# Interface replacements in a nanobody designed against a DUF6594 protein

The target was a DUF6594 domain-containing protein from Hypocreales.

Target sequence: MDVENGTGREGFPRLARRMAETPDYETFVFRKFDRLSARNLLHLESKLAYLEWQLDKADEQAAASPDNETLRSLRVWEAFEENSKHAGRLEQTRMKIAEDIRETLKEYRKICCIVS

Starting nanobody, numbered sequentially along the chain: QVQLQESGGGLVQAGGSLRLSCAASGSYDGEPPLTWYRQAPGKQREWVATMYDNGLLSYASSVEGRFTLSRDNAKNTVYLQMNSLKPEDTAVYYCNLATRRTDYWGQGTQVTVSS

Predicted structure:
Amino acid sequence: MDVENGTGREGFPRLARRMAETPDYETFVFRKFDRLSARNLLHLESKLAYLEWQLDKADEQAAASPDNETLRSLRVWEAFEENSKHAGRLEQTRMKIAEDIRETLKEYRKICCIVS
Amino acid sequence: QVQLQESGGGLVQAGGSLRLSCAASGSYDGEPPLTWYRQAPGKQREWVATMYDNGLLSYASSVEGRFTLSRDNAKNTVYLQMNSLKPEDTAVYYCNLATRRTDYWGQGTQVTVSS
Repeated sequence: MDVENGTGREGFPRLARRMAETPDYETFVFRKFDRLSARNLLHLESKLAYLEWQLDKADEQAAASPDNETLRSLRVWEAFEENSKHAGRLEQTRMKIAEDIRETLKEYRKICCIVS
Repeated sequence: QVQLQESGGGLVQAGGSLRLSCAASGSYDGEPPLTWYRQAPGKQREWVATMYDNGLLSYASSVEGRFTLSRDNAKNTVYLQMNSLKPEDTAVYYCNLATRRTDYWGQGTQVTVSS
């Protein structure tokens, strides 16, 4: 039994409704941006892992330091903050890495908010 | 695989200067930090100075103002200029290249500062 009573009689209004009721267009567009967002999240996670490794290395250097203020800066925030203000101190480098981590996490959260 | 070669150590009188070199050969990923450590007899190895991939330089406070890091990219060599040397700077100096996979160490170069 052939069904020919579709497109010719129904015309543009029915065709437009069928296109709107088929969310493939929006689902396809949404899935495309979801995949790009997922890739960006993976890149940011990889960068965070690298920054964490860098901070771990700087902390190891601090633990091997003969400088009492560098050792104190591993345990006490106020020492860390004050010592980080001076060029050439390891605390400045450790603070810079920590700031890079913070900035990267901020970008990560922006992508998470868009996707959710 | 990376090989590190330190050079420039020796005997010097207090107040004198030496320049240590750490030449790196081979290939490694990225621009890992290069660190100088030193170890005096009977003491633990201690951190001296680090050159990071972002151009930041860090020094132990006992050497800050007296020691200076620099790099010659054409020779893939990092230098530690040591001025105003003191007897307590006497140690074997090691360079270290820390990568995410493994650390590479040189064989060390002896620095002896006589009073």

All structures and outcomes below were computed rather than measured, and real binding may differ.

## 1. Ser58→Leu/Arg100→Asn

Ser58→Leu/Arg100→Asn came out far behind the baseline, initially the starting design, in the prediction. Ser58 in CDR2 had hydrogen-bonded to target Thr93 and rested against target Leu90, while Arg100 in CDR3 had lain against target Tyr50 and Trp53. The mutant could not be placed reliably. Leucine lacks the bonding hydroxyl and asparagine has less reach than arginine, so either could have contributed.

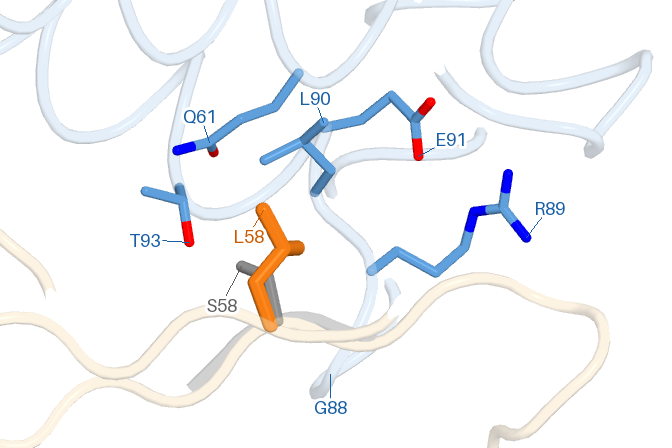
Ser58→Leu overlaid on the baseline pose near target Leu90 and Thr93, with the old side chain gray, the new one orange and target residues blue. In every panel, a dashed line is a polar contact in that particular model; the discussion ignores those that don't recur across predictions.

## 2. Pro33→Lys/Thr50→Leu

Pro33→Lys/Thr50→Leu was expected to reduce affinity sharply. Pro33 in CDR1 had contacted target Trp53, and Thr50 in CDR2 had hydrogen-bonded to target Gln61. No dependable binding mode emerged, perhaps because leucine cannot make that bond or because a long, charged lysine fitted poorly against the target helix.

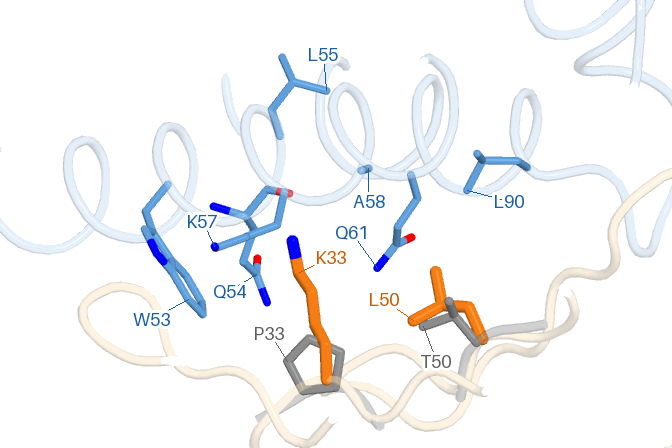
Pro33→Lys/Thr50→Leu overlaid on the baseline pose near target Trp53, Lys57 and Gln61.

## 3. Thr35→Leu

Thr35→Leu alone fell behind the baseline in the prediction. Thr35 had supplied another hydrogen bond to target Gln61. The leucine's contacts were uncertain, but the result suggested that a small polar side chain suits the glutamine amide better than a bulkier hydrocarbon.

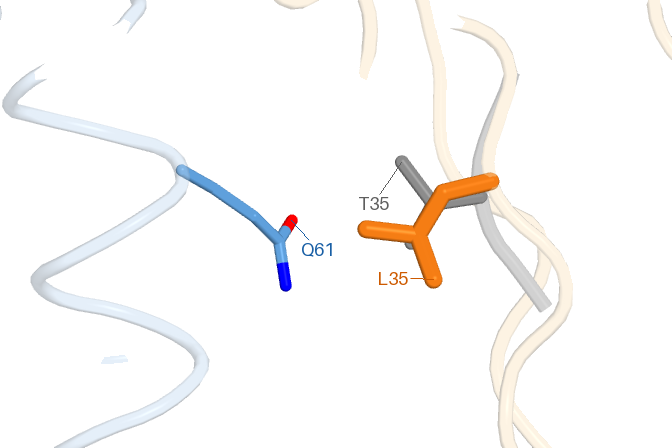
Thr35→Leu beside target Gln61.

## 4. Asp53→Tyr/Leu57→Tyr/Ser58→Lys

A large loss of affinity was expected from Asp53→Tyr/Leu57→Tyr/Ser58→Lys. In the baseline, Asp53 had hydrogen-bonded to target Tyr50 and Gln54, Ser58 had bonded to target Thr93, and Leu57 had only grazed target Gly88. The mutant's position was unresolved. Enlarging two short hydrogen-bonding residues was a plausible cause, although no replacement was isolated.

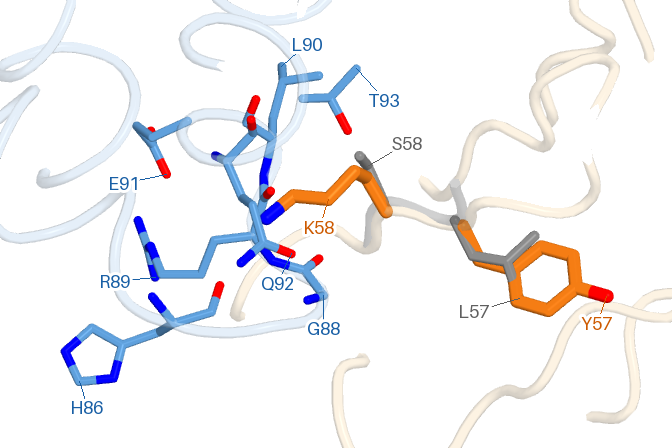
Leu57→Tyr/Ser58→Lys overlaid on the baseline pose near target Gly88, Leu90 and Thr93.

## 5. Tyr52→Phe/Ser58→Arg/Arg100→Tyr

The prediction put Tyr52→Phe/Ser58→Arg/Arg100→Tyr far behind the baseline. It removed the hydroxyls through which Tyr52 and Ser58 had bonded to target Gln61 and Thr93, respectively, and changed the residue covering target Tyr50 and Trp53. Without a credible complex, the loss could not be apportioned among the three.

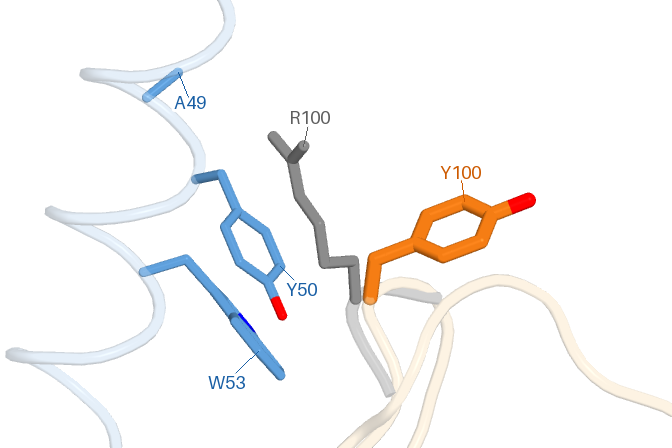
Arg100→Tyr overlaid on the baseline pose near target Ala49, Tyr50 and Trp53.

## 6. Arg100→Gln

Arg100→Gln came out level with the baseline in the prediction and was not retained. Glutamine lay against target Tyr50 and Trp53 as arginine had. These aromatic rings apparently accepted a fairly long, flexible neighbour without requiring a positive charge.

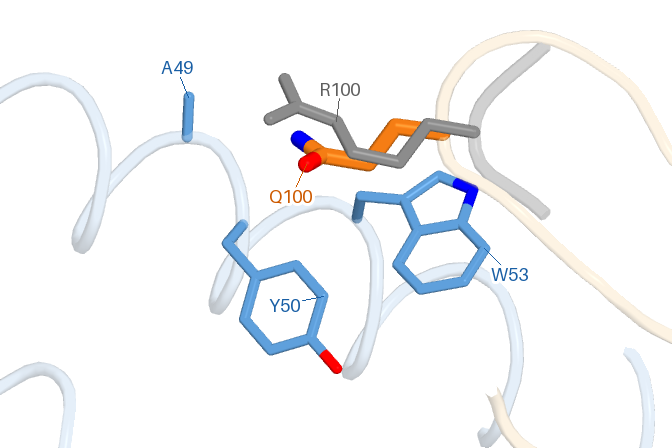
Arg100→Gln beside target Ala49, Tyr50 and Trp53.

## 7. Tyr52→Asn/Ser58→Trp/Arg100→Tyr

Tyr52→Asn/Ser58→Trp/Arg100→Tyr was expected to reduce affinity greatly. Binder Tyr52 and Ser58 had both contacted target Thr93, and the new contacts could not be assigned. Leucine, lysine, arginine and tryptophan at position 58 had now all accompanied large losses. This hinted at limited room beside target Leu90 and Thr93, though Ser58 was never replaced alone.

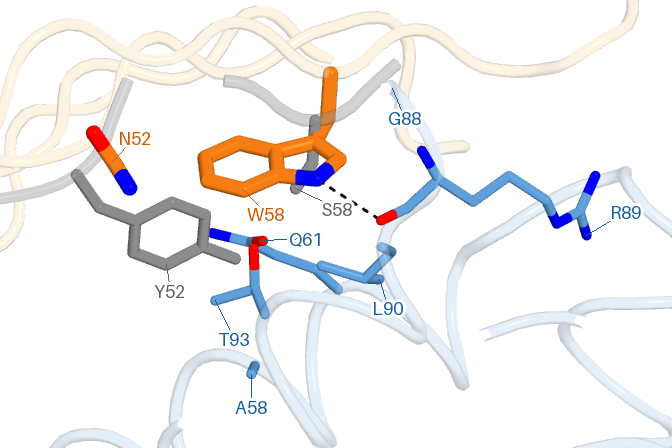
Tyr52→Asn/Ser58→Trp near target Gln61, Leu90 and Thr93.

## 8. Leu57→Tyr/Thr99→Gln

Leu57→Tyr/Thr99→Gln came out behind in the prediction. The original residues had only brushed target Gly88 and Trp53, respectively, and the mutant had no well-defined placement. Such marginal contacts did not explain the loss.

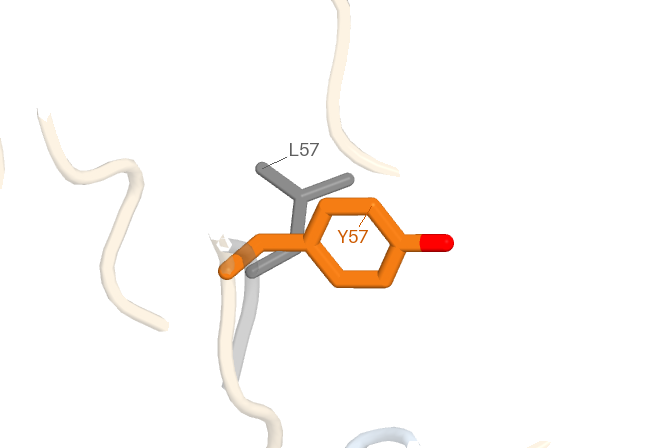
Leu57→Tyr overlaid on the baseline pose, with no target residue near enough to draw.

## 9. Arg100→Gln/Asp103→Thr

Expected affinity dropped steeply with Arg100→Gln/Asp103→Thr. Binder Asp103 had formed a salt bridge with target Lys57, which neutral threonine cannot reproduce. The new geometry was uncertain, but because Arg100→Gln alone had been tolerated, the loss pointed to position 103 and probably to its charge.

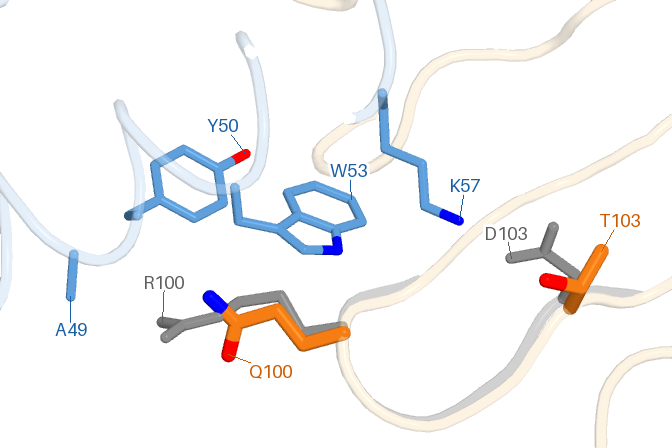
Arg100→Gln/Asp103→Thr overlaid on the baseline pose near target Tyr50, Trp53 and Lys57.

## 10. Tyr52→Lys/Asn54→Thr/Tyr59→Gly

Tyr52→Lys/Asn54→Thr/Tyr59→Gly left predicted affinity about unchanged and was not kept. Lys52 still touched target Thr93 but lacked the hydrogen bond to target Gln61. Thr54 gave up a faint contact with target Lys96, and binder Leu56 lost its packing against target Thr93 and Lys96. Gly59 preserved the main-chain hydrogen bond to target Gly88, an interaction that requires no side chain.

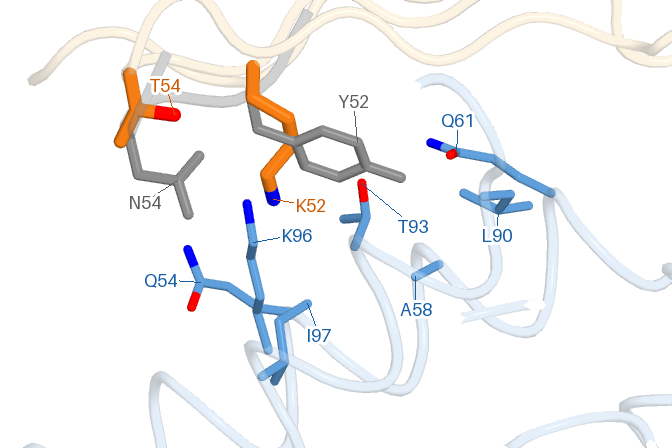
Tyr52→Lys/Asn54→Thr near target Gln61, Thr93 and Lys96.

## 11. Thr99→Ile

Thr99→Ile was expected to reduce affinity. Thr99 had made only glancing contact with target Trp53, and the mutant could not be positioned with confidence. The contacts offered no explanation, although a larger, nonpolar residue might have altered the shape of CDR3.

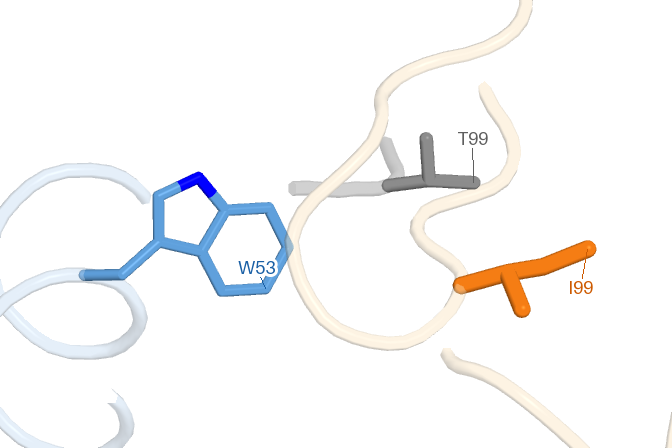
Thr99→Ile beside target Trp53.

## 12. Tyr52→Ser/Asp53→Gln/Asp103→Tyr

Tyr52→Ser/Asp53→Gln/Asp103→Tyr finished far behind in the prediction. The replaced residues had provided hydrogen bonds to target Gln61, Tyr50 and Gln54 and the salt bridge to target Lys57. No trustworthy complex was obtained. As in mutant 9, losing the charge of Asp103 was a plausible contributor.

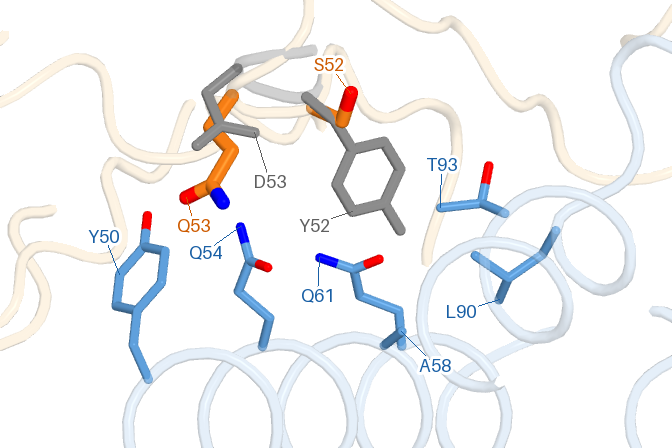
Tyr52→Ser/Asp53→Gln overlaid on the baseline pose near target Tyr50, Gln54 and Gln61.

## 13. Ala98→Thr/Thr99→Val

Lower affinity was expected for Ala98→Thr/Thr99→Val. Ala98 had sat against target Lys57, with Thr99 at the edge of target Trp53, and the new contacts were indeterminate. Added bulk at position 98 may have been costly, as may the missing hydroxyl at position 99, a feature shared with mutant 11.

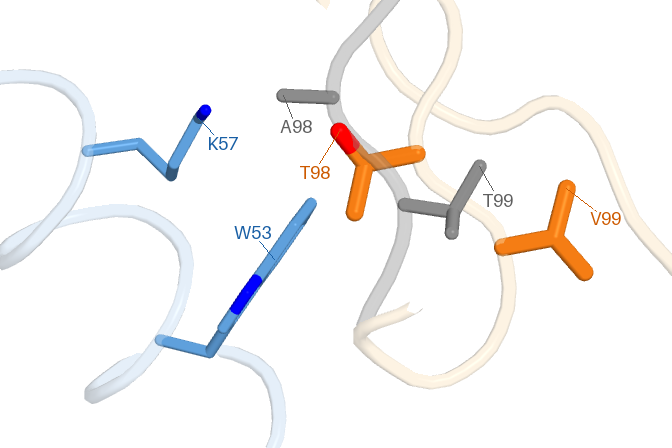
Ala98→Thr/Thr99→Val beside target Trp53 and Lys57.

## 14. Asp53→Pro/Tyr59→Gly/Ala98→Met

Asp53→Pro/Tyr59→Gly/Ala98→Met trailed the baseline in the prediction, and its binding mode was unclear. Proline cannot make the side-chain hydrogen bonds of Asp53 to target Tyr50 and Gln54, and methionine may have crowded target Lys57. Gly59, tolerated in mutant 10, seemed a less likely cause.

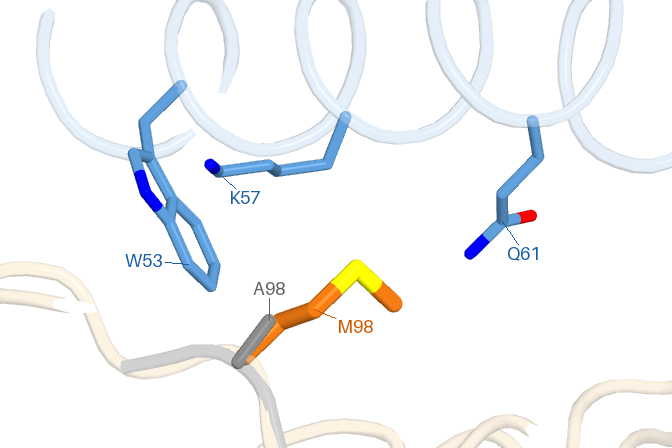
Ala98→Met near target Trp53, Lys57 and Gln61.

## 15. Tyr52→Phe

Tyr52→Phe alone came out far ahead in the prediction and became the baseline. Phe52 gave up the hydrogen bond to target Gln61 and packed against target Ala58 and Leu90 as well as Thr93. Binder Thr35 gained packing against target Gln61, and binder Ser61 exchanged packing for a backbone hydrogen bond to target Asp67. Binder Asp103 also came close to the like-charged target Glu60.

The tyrosine hydroxyl may have fitted poorly in this partly nonpolar site despite its hydrogen bond. The same replacement had been present in mutant 5, whose loss therefore probably arose from the changes at positions 58 and 100.

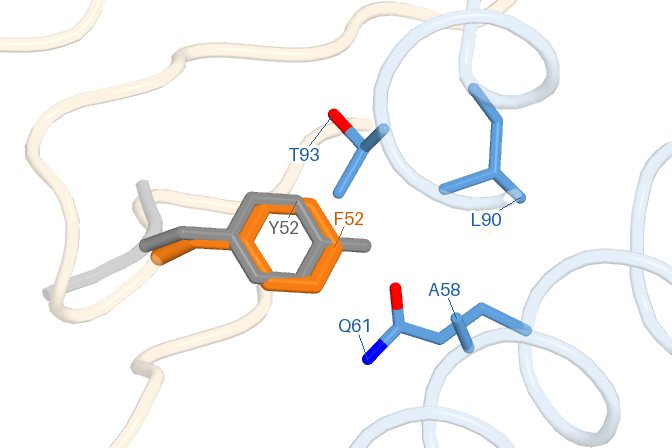
Tyr52→Phe among target Ala58, Gln61, Leu90 and Thr93.

## 16. Thr50→Ser/Tyr59→Glu

Thr50→Ser/Tyr59→Glu was expected to enhance affinity, and both replacements joined the baseline. Ser50 kept the hydrogen bond to target Gln61 but no longer packed against it, while Glu59 kept the main-chain bond to target Gly88. Framework Trp47 gained a hydrogen bond to target Gln61, and binder Phe52 traded contact with target Leu90 for Lys57 and Gln61. Removing the threonine methyl group may have let neighbours settle around the glutamine, but the two replacements were not tested separately.

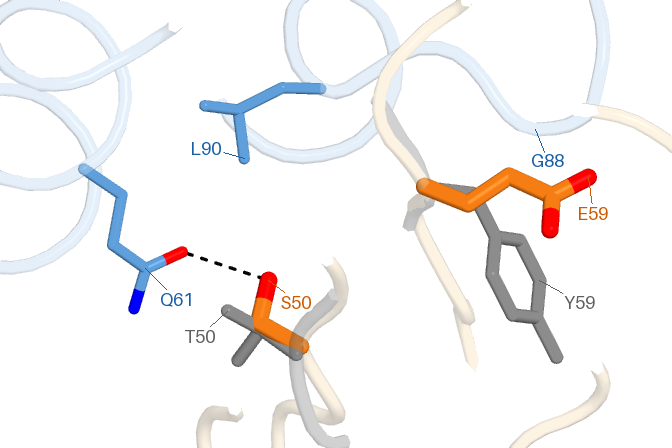
Thr50→Ser/Tyr59→Glu near target Gln61, Gly88 and Leu90.

## 17. Asp53→Glu

With Asp53→Glu, the prediction was essentially a tie, and aspartate stayed. Glu53 bonded to and lay against target Tyr50 but lost the hydrogen bond to target Gln54. Binder Phe52 and Leu56 also shed some packing, so the longer acid seemed to redistribute contacts without net benefit.

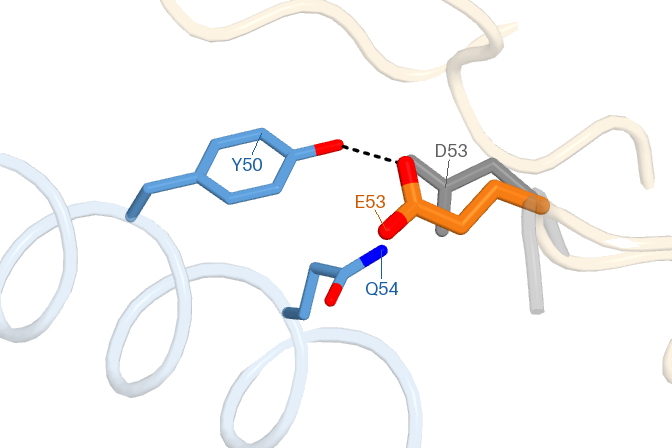
Asp53→Glu beside target Tyr50 and Gln54.

## 18. Pro32→Ser/Pro33→Gln

No appreciable change in affinity was expected from Pro32→Ser/Pro33→Gln, and the baseline stood. Ser32 lightly touched target Trp53, whereas Pro32 had made no steady contact. Gln33 replaced the proline's packing against target Trp53 with a hydrogen bond to target Gln61. Binder Trp47 lost its own bond to that glutamine, and binder Phe52 traded target Lys57 and Gln61 for Leu90, so gains and losses may have cancelled.

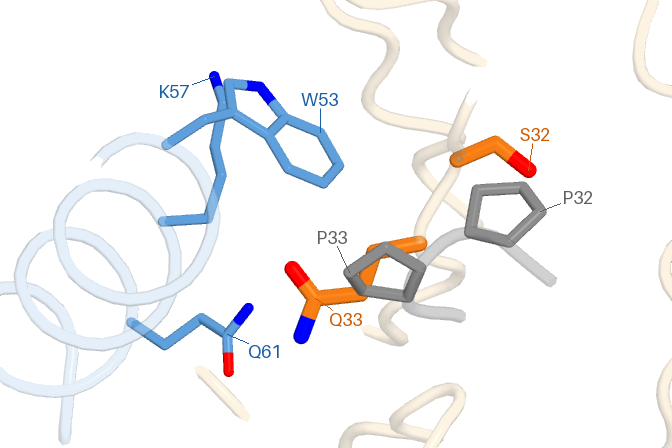
Pro32→Ser/Pro33→Gln near target Trp53, Lys57 and Gln61.

## 19. Pro33→Gln/Phe52→Asn/Glu59→Tyr

Pro33→Gln/Phe52→Asn/Glu59→Tyr came out ahead in the prediction and was adopted. Gln33 kept the proline's contact with target Trp53, reached target Lys57 and hydrogen-bonded to target Gln61. Asn52 merely skimmed target Thr93, whereas Phe52 had packed broadly against target Gln54, Lys57, Ala58, Gln61, Thr93 and Ile97. The restored Tyr59 maintained the main-chain bond to target Gly88.

Elsewhere, binder Tyr37 and Asp53 gained packing against target Ala64 and Gln54, respectively, while binder Trp47 lost its bond to target Gln61 and binder Ala98 left target Lys57. A smaller residue at position 52 may have made room for Gln33, which had brought no gain alongside Phe52 in mutant 18. No single replacement could be credited, however.

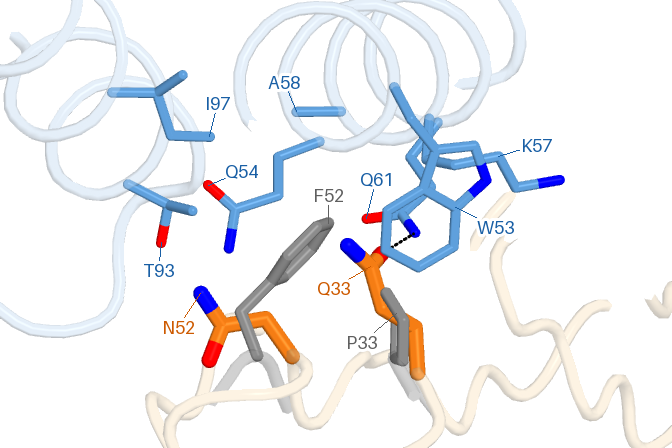
Pro33→Gln/Phe52→Asn near target Trp53, Lys57, Gln61 and Thr93.

## Final design and target preferences

Mutant 19 was the best design overall and came out far ahead of the start in the prediction. Its net replacements were Pro33→Gln/Thr50→Ser/Tyr52→Asn.

Final sequence: QVQLQESGGGLVQAGGSLRLSCAASGSYDGEPQLTWYRQAPGKQREWVASMNDNGLLSYASSVEGRFTLSRDNAKNTVYLQMNSLKPEDTAVYYCNLATRRTDYWGQGTQVTVSS

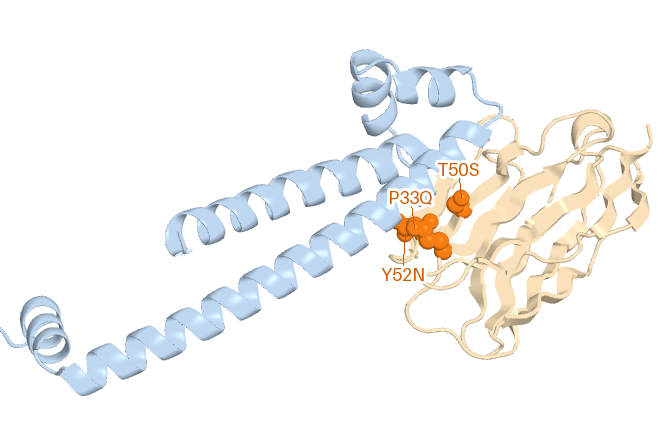
The final complex, with the target pale blue, the binder pale orange and side chains that differ from the start as orange spheres.

The predictions favored surrounding target Gln61 with polar partners, namely binder Gln33, Thr35 and Ser50, with the large ring of framework Trp47 packed alongside. They also favored an acid at binder position 53 facing target Tyr50, arginine or glutamine at 100 against target Tyr50 and Trp53, and aspartate at 103 opposite target Lys57. Less direct evidence supported a small hydroxyl-bearing residue at 58 beside target Thr93.

Binder position 59 bonded through its backbone and tolerated varied side chains. At position 52, phenylalanine was preferred to tyrosine, and asparagine was compatible with Gln33. The changes to avoid, on these predictions, were leucine at 35 and isoleucine at 99 and, judging from combined replacements, bulky residues at 50, 58 or 98 and loss of the charge at 103.